The target was a YCII-related domain-containing protein from Gammaproteobacteria.

Target sequence: MKQYAVVAYDYTDAEAIDRRIAHREAHLEGLRQLARQGHFLSGGAILNEEGKMIGSNAHFLFADRQALDAWLATEPYMTGRVWEDVNIREVRLFDPHG

Starting antibody Fv: VH: QVQLVQSGAEVKKPGASVKVSCKASGYTFTDAFIHWVRQAPGQGLEWMGRILPINGNTKYAPRLQDRVTMTRDTSTSTVYMELSSLRSEDTAVYYCARKLISELSIDYWGQGTTVTVSS VL: DVVMTQSPLSLPVTLGQPASISCKSSQSLLLSKGTNVLNWFQQRPGQSPRRLIYEGSNRASGVPDRFSGSGSGTDFTLKISRVEAEDVGVYYCMQQYSQPLTFGQGTRLEIK

The structures here were computed, so every effect on binding is a prediction rather than a measurement.

Round 1 tried L:Q99F (H: and L: mark the antibody's heavy and light chains, target residues have no prefix, and each chain is numbered sequentially). The glutamine, in CDR-L3, rested against A14. Predicted affinity rose, and this variant became the template, the design on which further mutations were made. The phenylalanine lay against both A14 and E15, and that broader contact probably outweighed the loss of a hydrogen bond from H:H35 to E15.

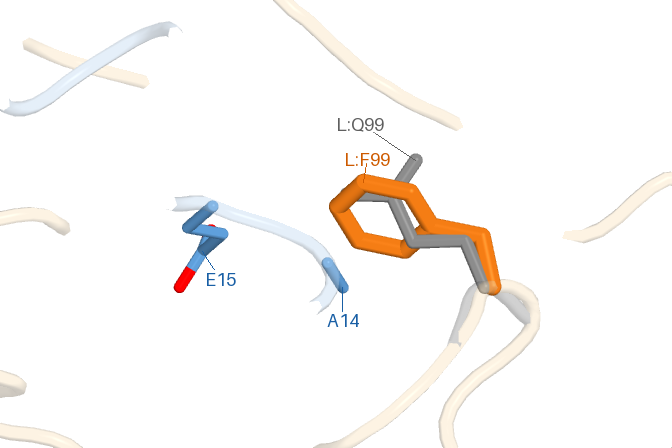
L:Q99F beside A14 and E15, with the old side chain in gray, the new one in orange and target residues in blue. These views use one predicted model apiece and draw its polar contacts as dashes; the text counts only contacts that most of the models share.

Round 2 combined H:K99Q+L:F99Q. The lysine, in CDR-H3, lay along E15 and formed a salt bridge with it, while the phenylalanine covered A14 and E15. The pair underperformed in silico and was dropped. H:Q99 only grazed E15, although hydrogen bonds appeared from L:Q99 to E15, from H:N57 to D18, and between the backbones of L:Q96 and A14. These apparently could not replace the charge and the ring together.

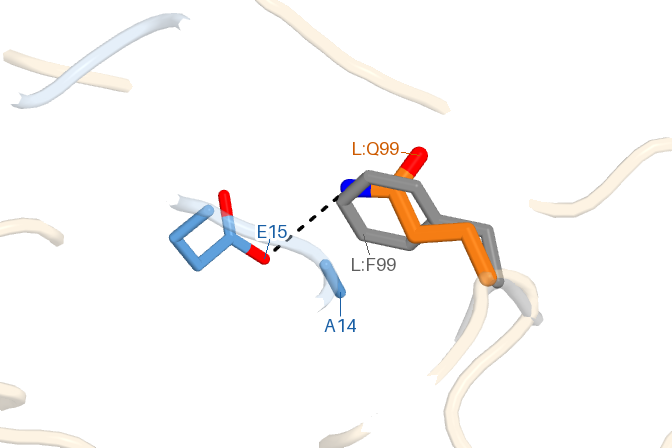
L:F99Q beside A14 and E15.

In round 3 came H:F33Y+L:Y97K. The CDR-H1 phenylalanine sat against E15 and D18, and the CDR-L3 tyrosine shared a backbone hydrogen bond with A14. The combination was predicted to impair binding, so the template stood. H:Y33 added a hydrogen bond to D18, L:K97 kept the backbone link, and H:S102 bonded to H23, but H:K99 no longer fitted closely against E15. This round alone could not assign the loss to either mutation.

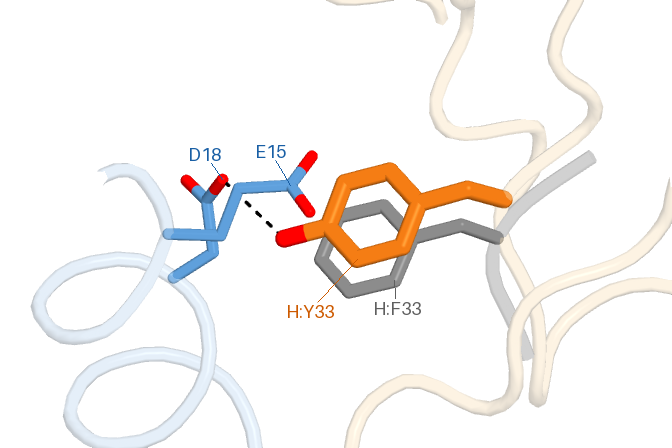
H:F33Y with E15 and D18.

Round 4 made H:F33Y by itself, changing only the ring next to E15 and D18. Predicted affinity fell, and the phenylalanine stayed. The tyrosine kept both contacts and hydrogen-bonded to D18, so the contacts did not explain the decline. Perhaps taking water away from the hydroxyl and the acid cost more than their bond returned.

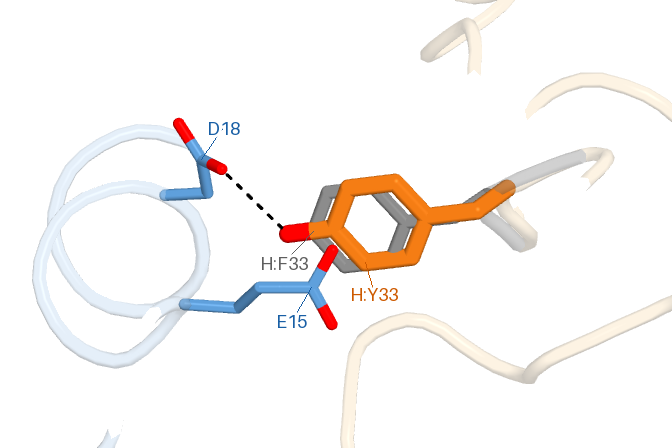
The single mutation H:F33Y near E15 and D18.

Round 5 introduced L:Q96K in CDR-L3, where the glutamine only brushed D13 and A14. The variant underperformed badly in silico and was discarded. Its new contacts looked attractive, with a salt bridge to E15 and a backbone hydrogen bond to A14, and gave no clear reason for the result. A long, charged side chain may have been hard to accommodate so close to the target's loop.

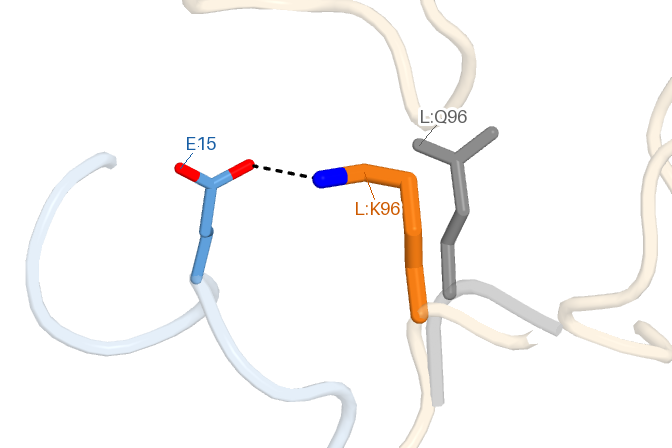
L:Q96K next to E15.

Round 6 paired L:Q96V+L:Y97M, replacing that same lightly engaged glutamine and the tyrosine whose backbone bonded to A14. Together they were predicted to improve binding, and both entered the template. Each new residue made a main-chain hydrogen bond with the backbone of A14. Elsewhere, H:L104 settled against D13, while H:K99 lost its close fit with E15. The nonpolar pair may have seated CDR-L3 better along the target's backbone, though neither mutation could be credited alone.

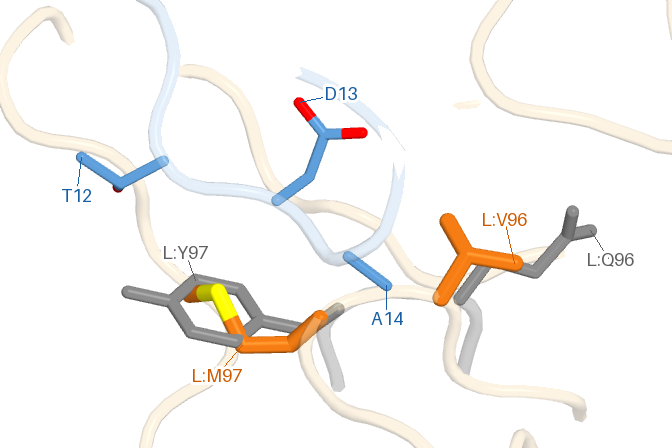
L:Q96V+L:Y97M alongside T12, D13 and A14.

Round 7 turned to CDR-H2 with H:R50S, at an arginine that formed salt bridges with E15 and D18. Predicted affinity held about level, and the template kept its arginine. The serine scarcely reached E15, but H:K99 regained close contact with that glutamate. Either this compensated, or the arginine's salt bridges had offered little net benefit, as often happens when water competes for the charges.

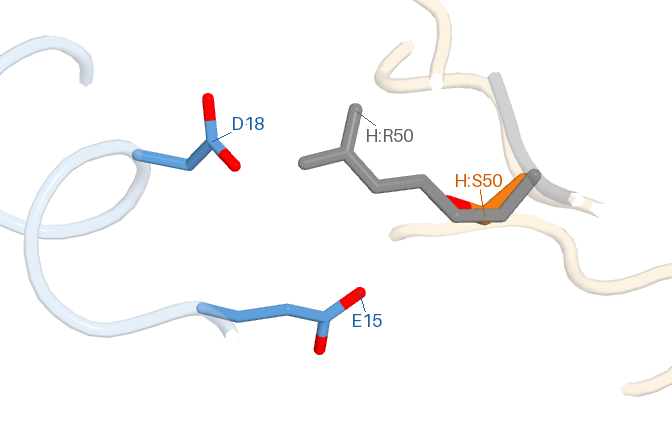
H:R50S with E15 and D18.

The mutation in round 8 was H:S102N, at a CDR-H3 serine that rested on G80. It outperformed the template in silico and was carried forward. The asparagine stayed against G80 and also hydrogen-bonded to H23. Its longer reach and amide group probably helped it engage both of these helical parts of the target at once.

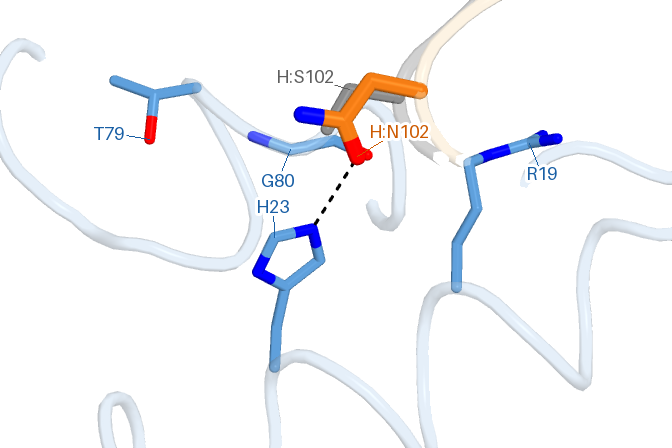
H:S102N among R19, H23, T79 and G80.

Round 9 tested H:L104W+L:K33N. The CDR-H3 leucine touched D13 and R81, while the CDR-L1 lysine ran along E84 and D85, with a backbone hydrogen bond to E84. Predicted affinity fell sharply, and neither mutation was kept. The tryptophan added contact with Y11 and a hydrogen bond to D13, but the asparagine retained only the backbone bond, and L:L31 lost touch with T12. Crowding by the large ring, removal of a positive charge beside the acids, or both could have been responsible.

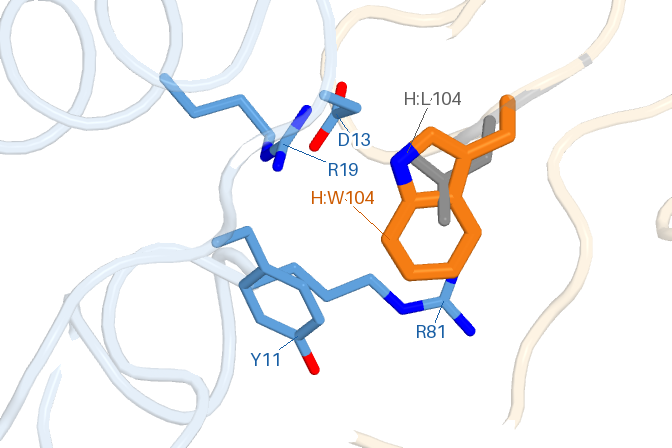
H:L104W among Y11, D13, R19 and R81.

Round 10 changed neighbors in CDR-H3 with H:I101V+H:N102D. The isoleucine leaned on R19, and the asparagine linked H23 and G80. The variant performed about the same in silico, leaving the template unchanged. Valine still met R19, and aspartate preserved both the hydrogen bond to H23 and the contact with G80. These close chemical relatives seemed able to do the same jobs.

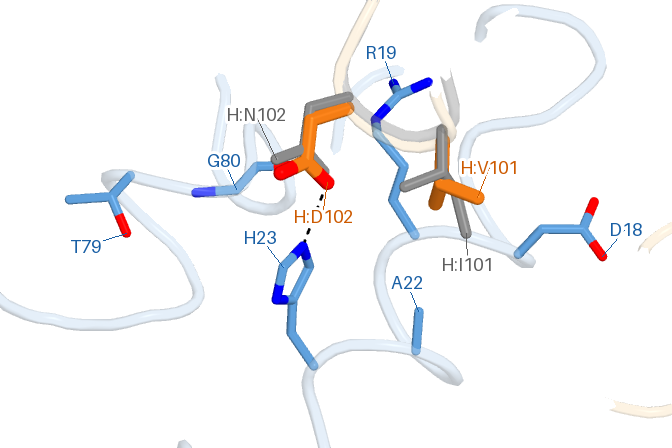
H:I101V+H:N102D with D18, R19, A22, H23, T79 and G80.

Round 11 applied H:F33Y to the updated template, whose phenylalanine still lay against E15 and D18. It was again predicted to impair binding and was set aside. The hydrogen bond to D18 reappeared, and this time H:I101 lost its contact with R19. A penalty in both backgrounds suggested that the hydroxyl itself suited this site poorly.

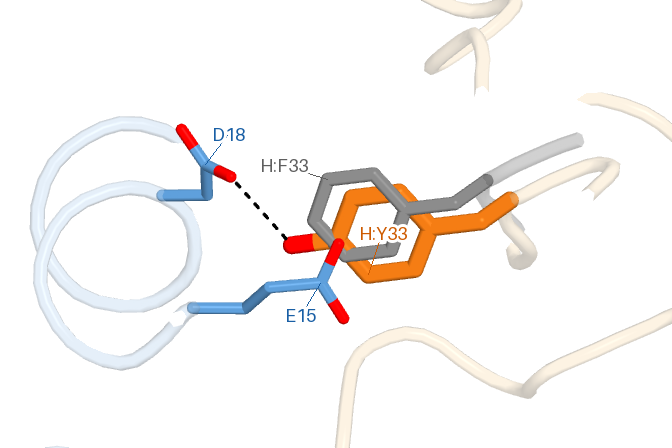
H:F33Y shown against E15 and D18.

Round 12 brought H:L104P+L:K33R, replacing the leucine beside D13 and R81 and the lysine along E84 and D85. This pair underperformed by a wide margin in silico and went no further. The proline touched R81 but not D13, and the arginine gained a salt bridge to D85 while losing the backbone bond to E84. The salt bridge from H:E103 to R81 also disappeared, as did the contact between L:F99 and E15. Proline restricts the backbone and may have distorted CDR-H3, but its effect could not be separated from the arginine's.

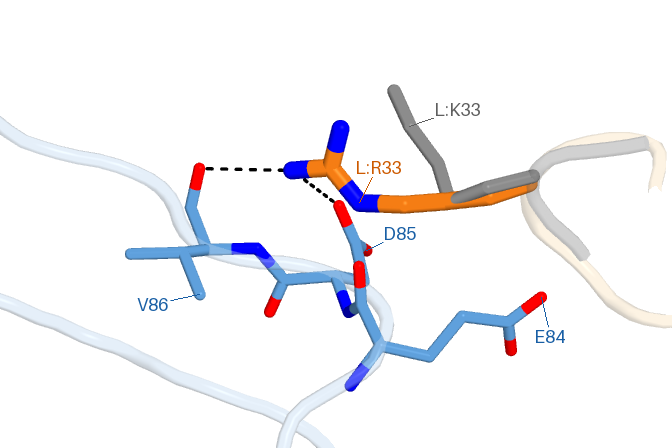
L:K33R beside E84, D85 and V86.

In round 13, H:K99G removed a side chain that formed a salt bridge with E15 but also sat near the positive charge of R19. Predicted affinity fell, so the lysine remained. Glycine made no lasting contact with the target, and H:E103 lost its salt bridge to R81. Any relief from repulsion was probably outweighed by the missing charge pairs, and perhaps by a more flexible loop.

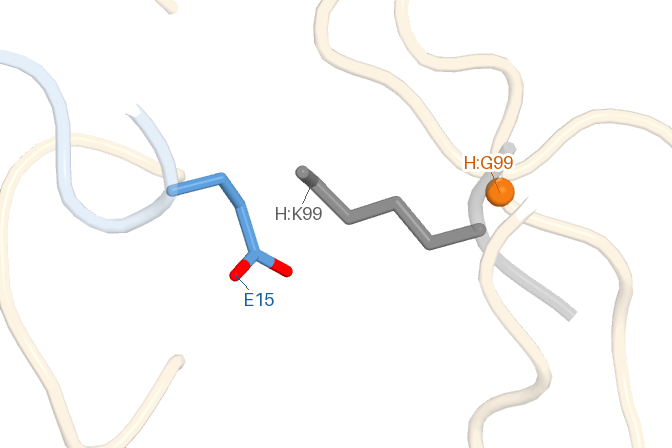
H:K99G near E15.

Round 14 put L:F99S at the ring covering A14 and E15. The serine variant underperformed in silico and was not adopted. Its small side chain hardly met A14, although H:H35 recovered its hydrogen bond to E15 and H:K99 drew against the same residue. Taken with the glutamine at this position, the result suggested that a broad nonpolar surface served better than a polar group.

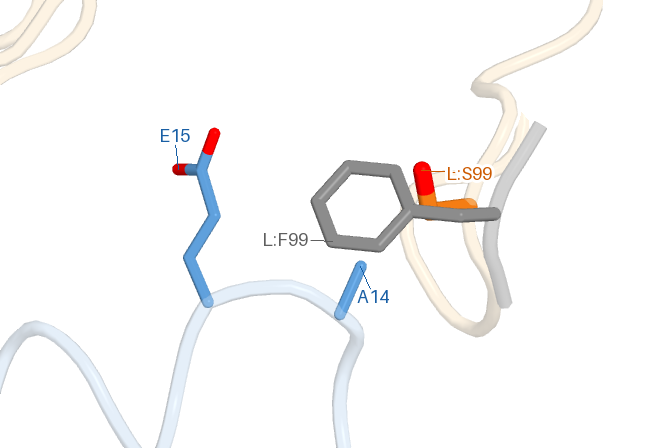
L:F99S beside A14 and E15.

Round 15 made L:L31D in CDR-L1, where the leucine nestled against Y11, T12 and D13. The mutation was predicted to impair binding severely, and the leucine was retained. The aspartate gave up those contacts and lay against E84, another negative charge, while L:S32 lost its backbone bond to E84. L:V37 picked up contact with D13, but lost hydrophobic contact and added repulsion likely dominated.

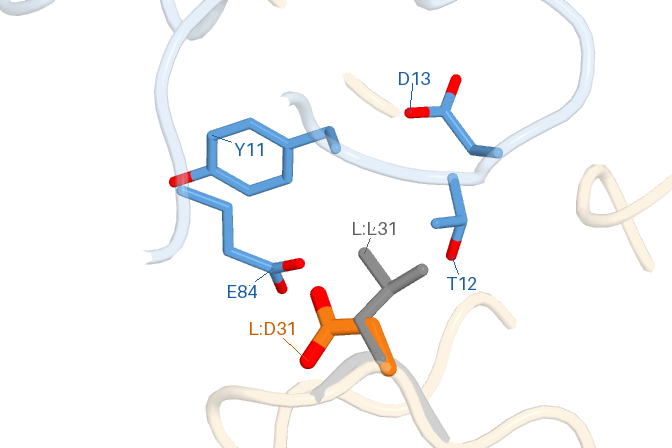
L:L31D with Y11, T12, D13 and E84.

Round 16 exchanged isomers with H:I101L, at the CDR-H3 residue leaning on R19. Predicted binding was essentially unchanged, and the template stayed as it was. Leucine touched A22 and H23 as well as R19, without evident benefit. Since valine had also been tolerated, in a pair, the exact shape of this aliphatic side chain seemed to matter little.

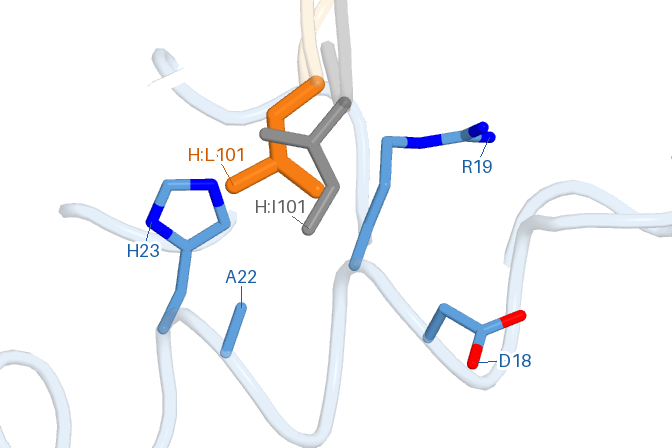
H:I101L among D18, R19, A22 and H23.

Round 17 tried L:S32N, at a CDR-L1 serine that held E84 through both backbone and side-chain hydrogen bonds. The variant roughly matched the template in silico and did not replace it. Asparagine kept only the backbone bond, which suggested that the side-chain bond had contributed little.

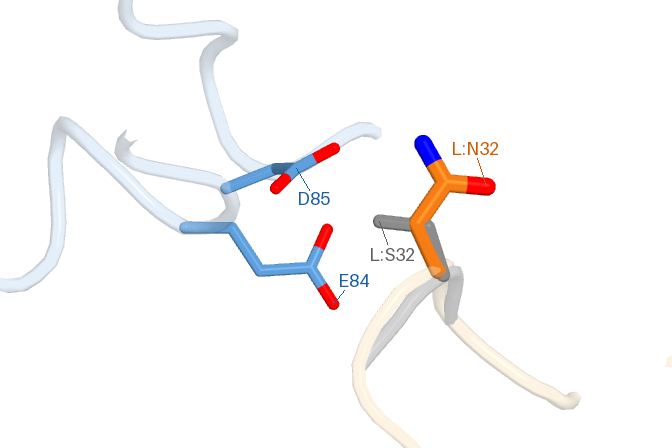
L:S32N next to E84 and D85.

The best design overall was the template from round 8, carrying H:S102N+L:Q96V+L:Y97M+L:Q99F. It far outperformed the starting antibody in silico, and its interface was modeled with confidence.

Final antibody Fv: VH: QVQLVQSGAEVKKPGASVKVSCKASGYTFTDAFIHWVRQAPGQGLEWMGRILPINGNTKYAPRLQDRVTMTRDTSTSTVYMELSSLRSEDTAVYYCARKLINELSIDYWGQGTTVTVSS VL: DVVMTQSPLSLPVTLGQPASISCKSSQSLLLSKGTNVLNWFQQRPGQSPRRLIYEGSNRASGVPDRFSGSGSGTDFTLKISRVEAEDVGVYYCMQVMSFPLTFGQGTRLEIK

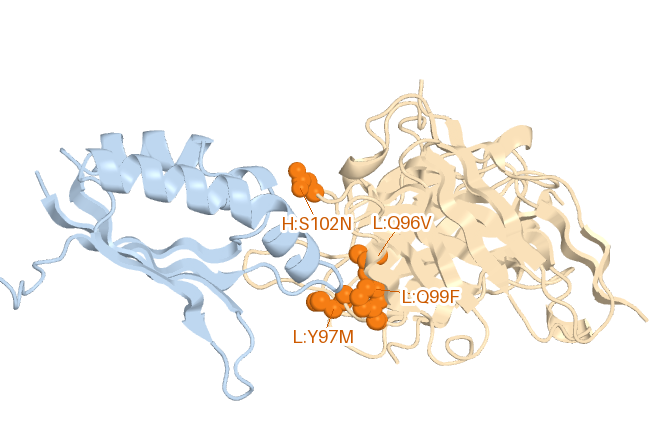
The whole final complex, with the target in pale blue, the antibody in pale orange and the side chains that differ from the start as orange spheres.

The predictions favored a binder that covered the target's loop from Y11 to E15 with nonpolar side chains: L:L31 against Y11, T12 and D13, L:F99 over A14 and E15, and H:F33 against E15 and the nearby D18. L:V96 and L:M97, favored as a pair, held A14 through backbone hydrogen bonds. Around that loop, they favored the positive charge of H:K99 at E15 and a polar side chain like H:N102 that could reach H23 while resting on G80. The best design also kept H:L104 against D13 and R81 and L:K33 along E84 and D85, though these were only ever changed together. Its acidic H:E103 and L:E55 paired with R81 and were never varied.

There was more latitude at H:R50, H:I101 and L:S32. The predictions argued against a hydroxyl on H:F33, an acid in place of L:L31, a lysine in place of L:V96, a smaller polar residue in place of L:F99, and removal of the H:K99 side chain. An extra hydrogen bond or salt bridge was no guarantee of higher predicted affinity on this highly charged surface, where the fit of each side chain appeared to matter at least as much.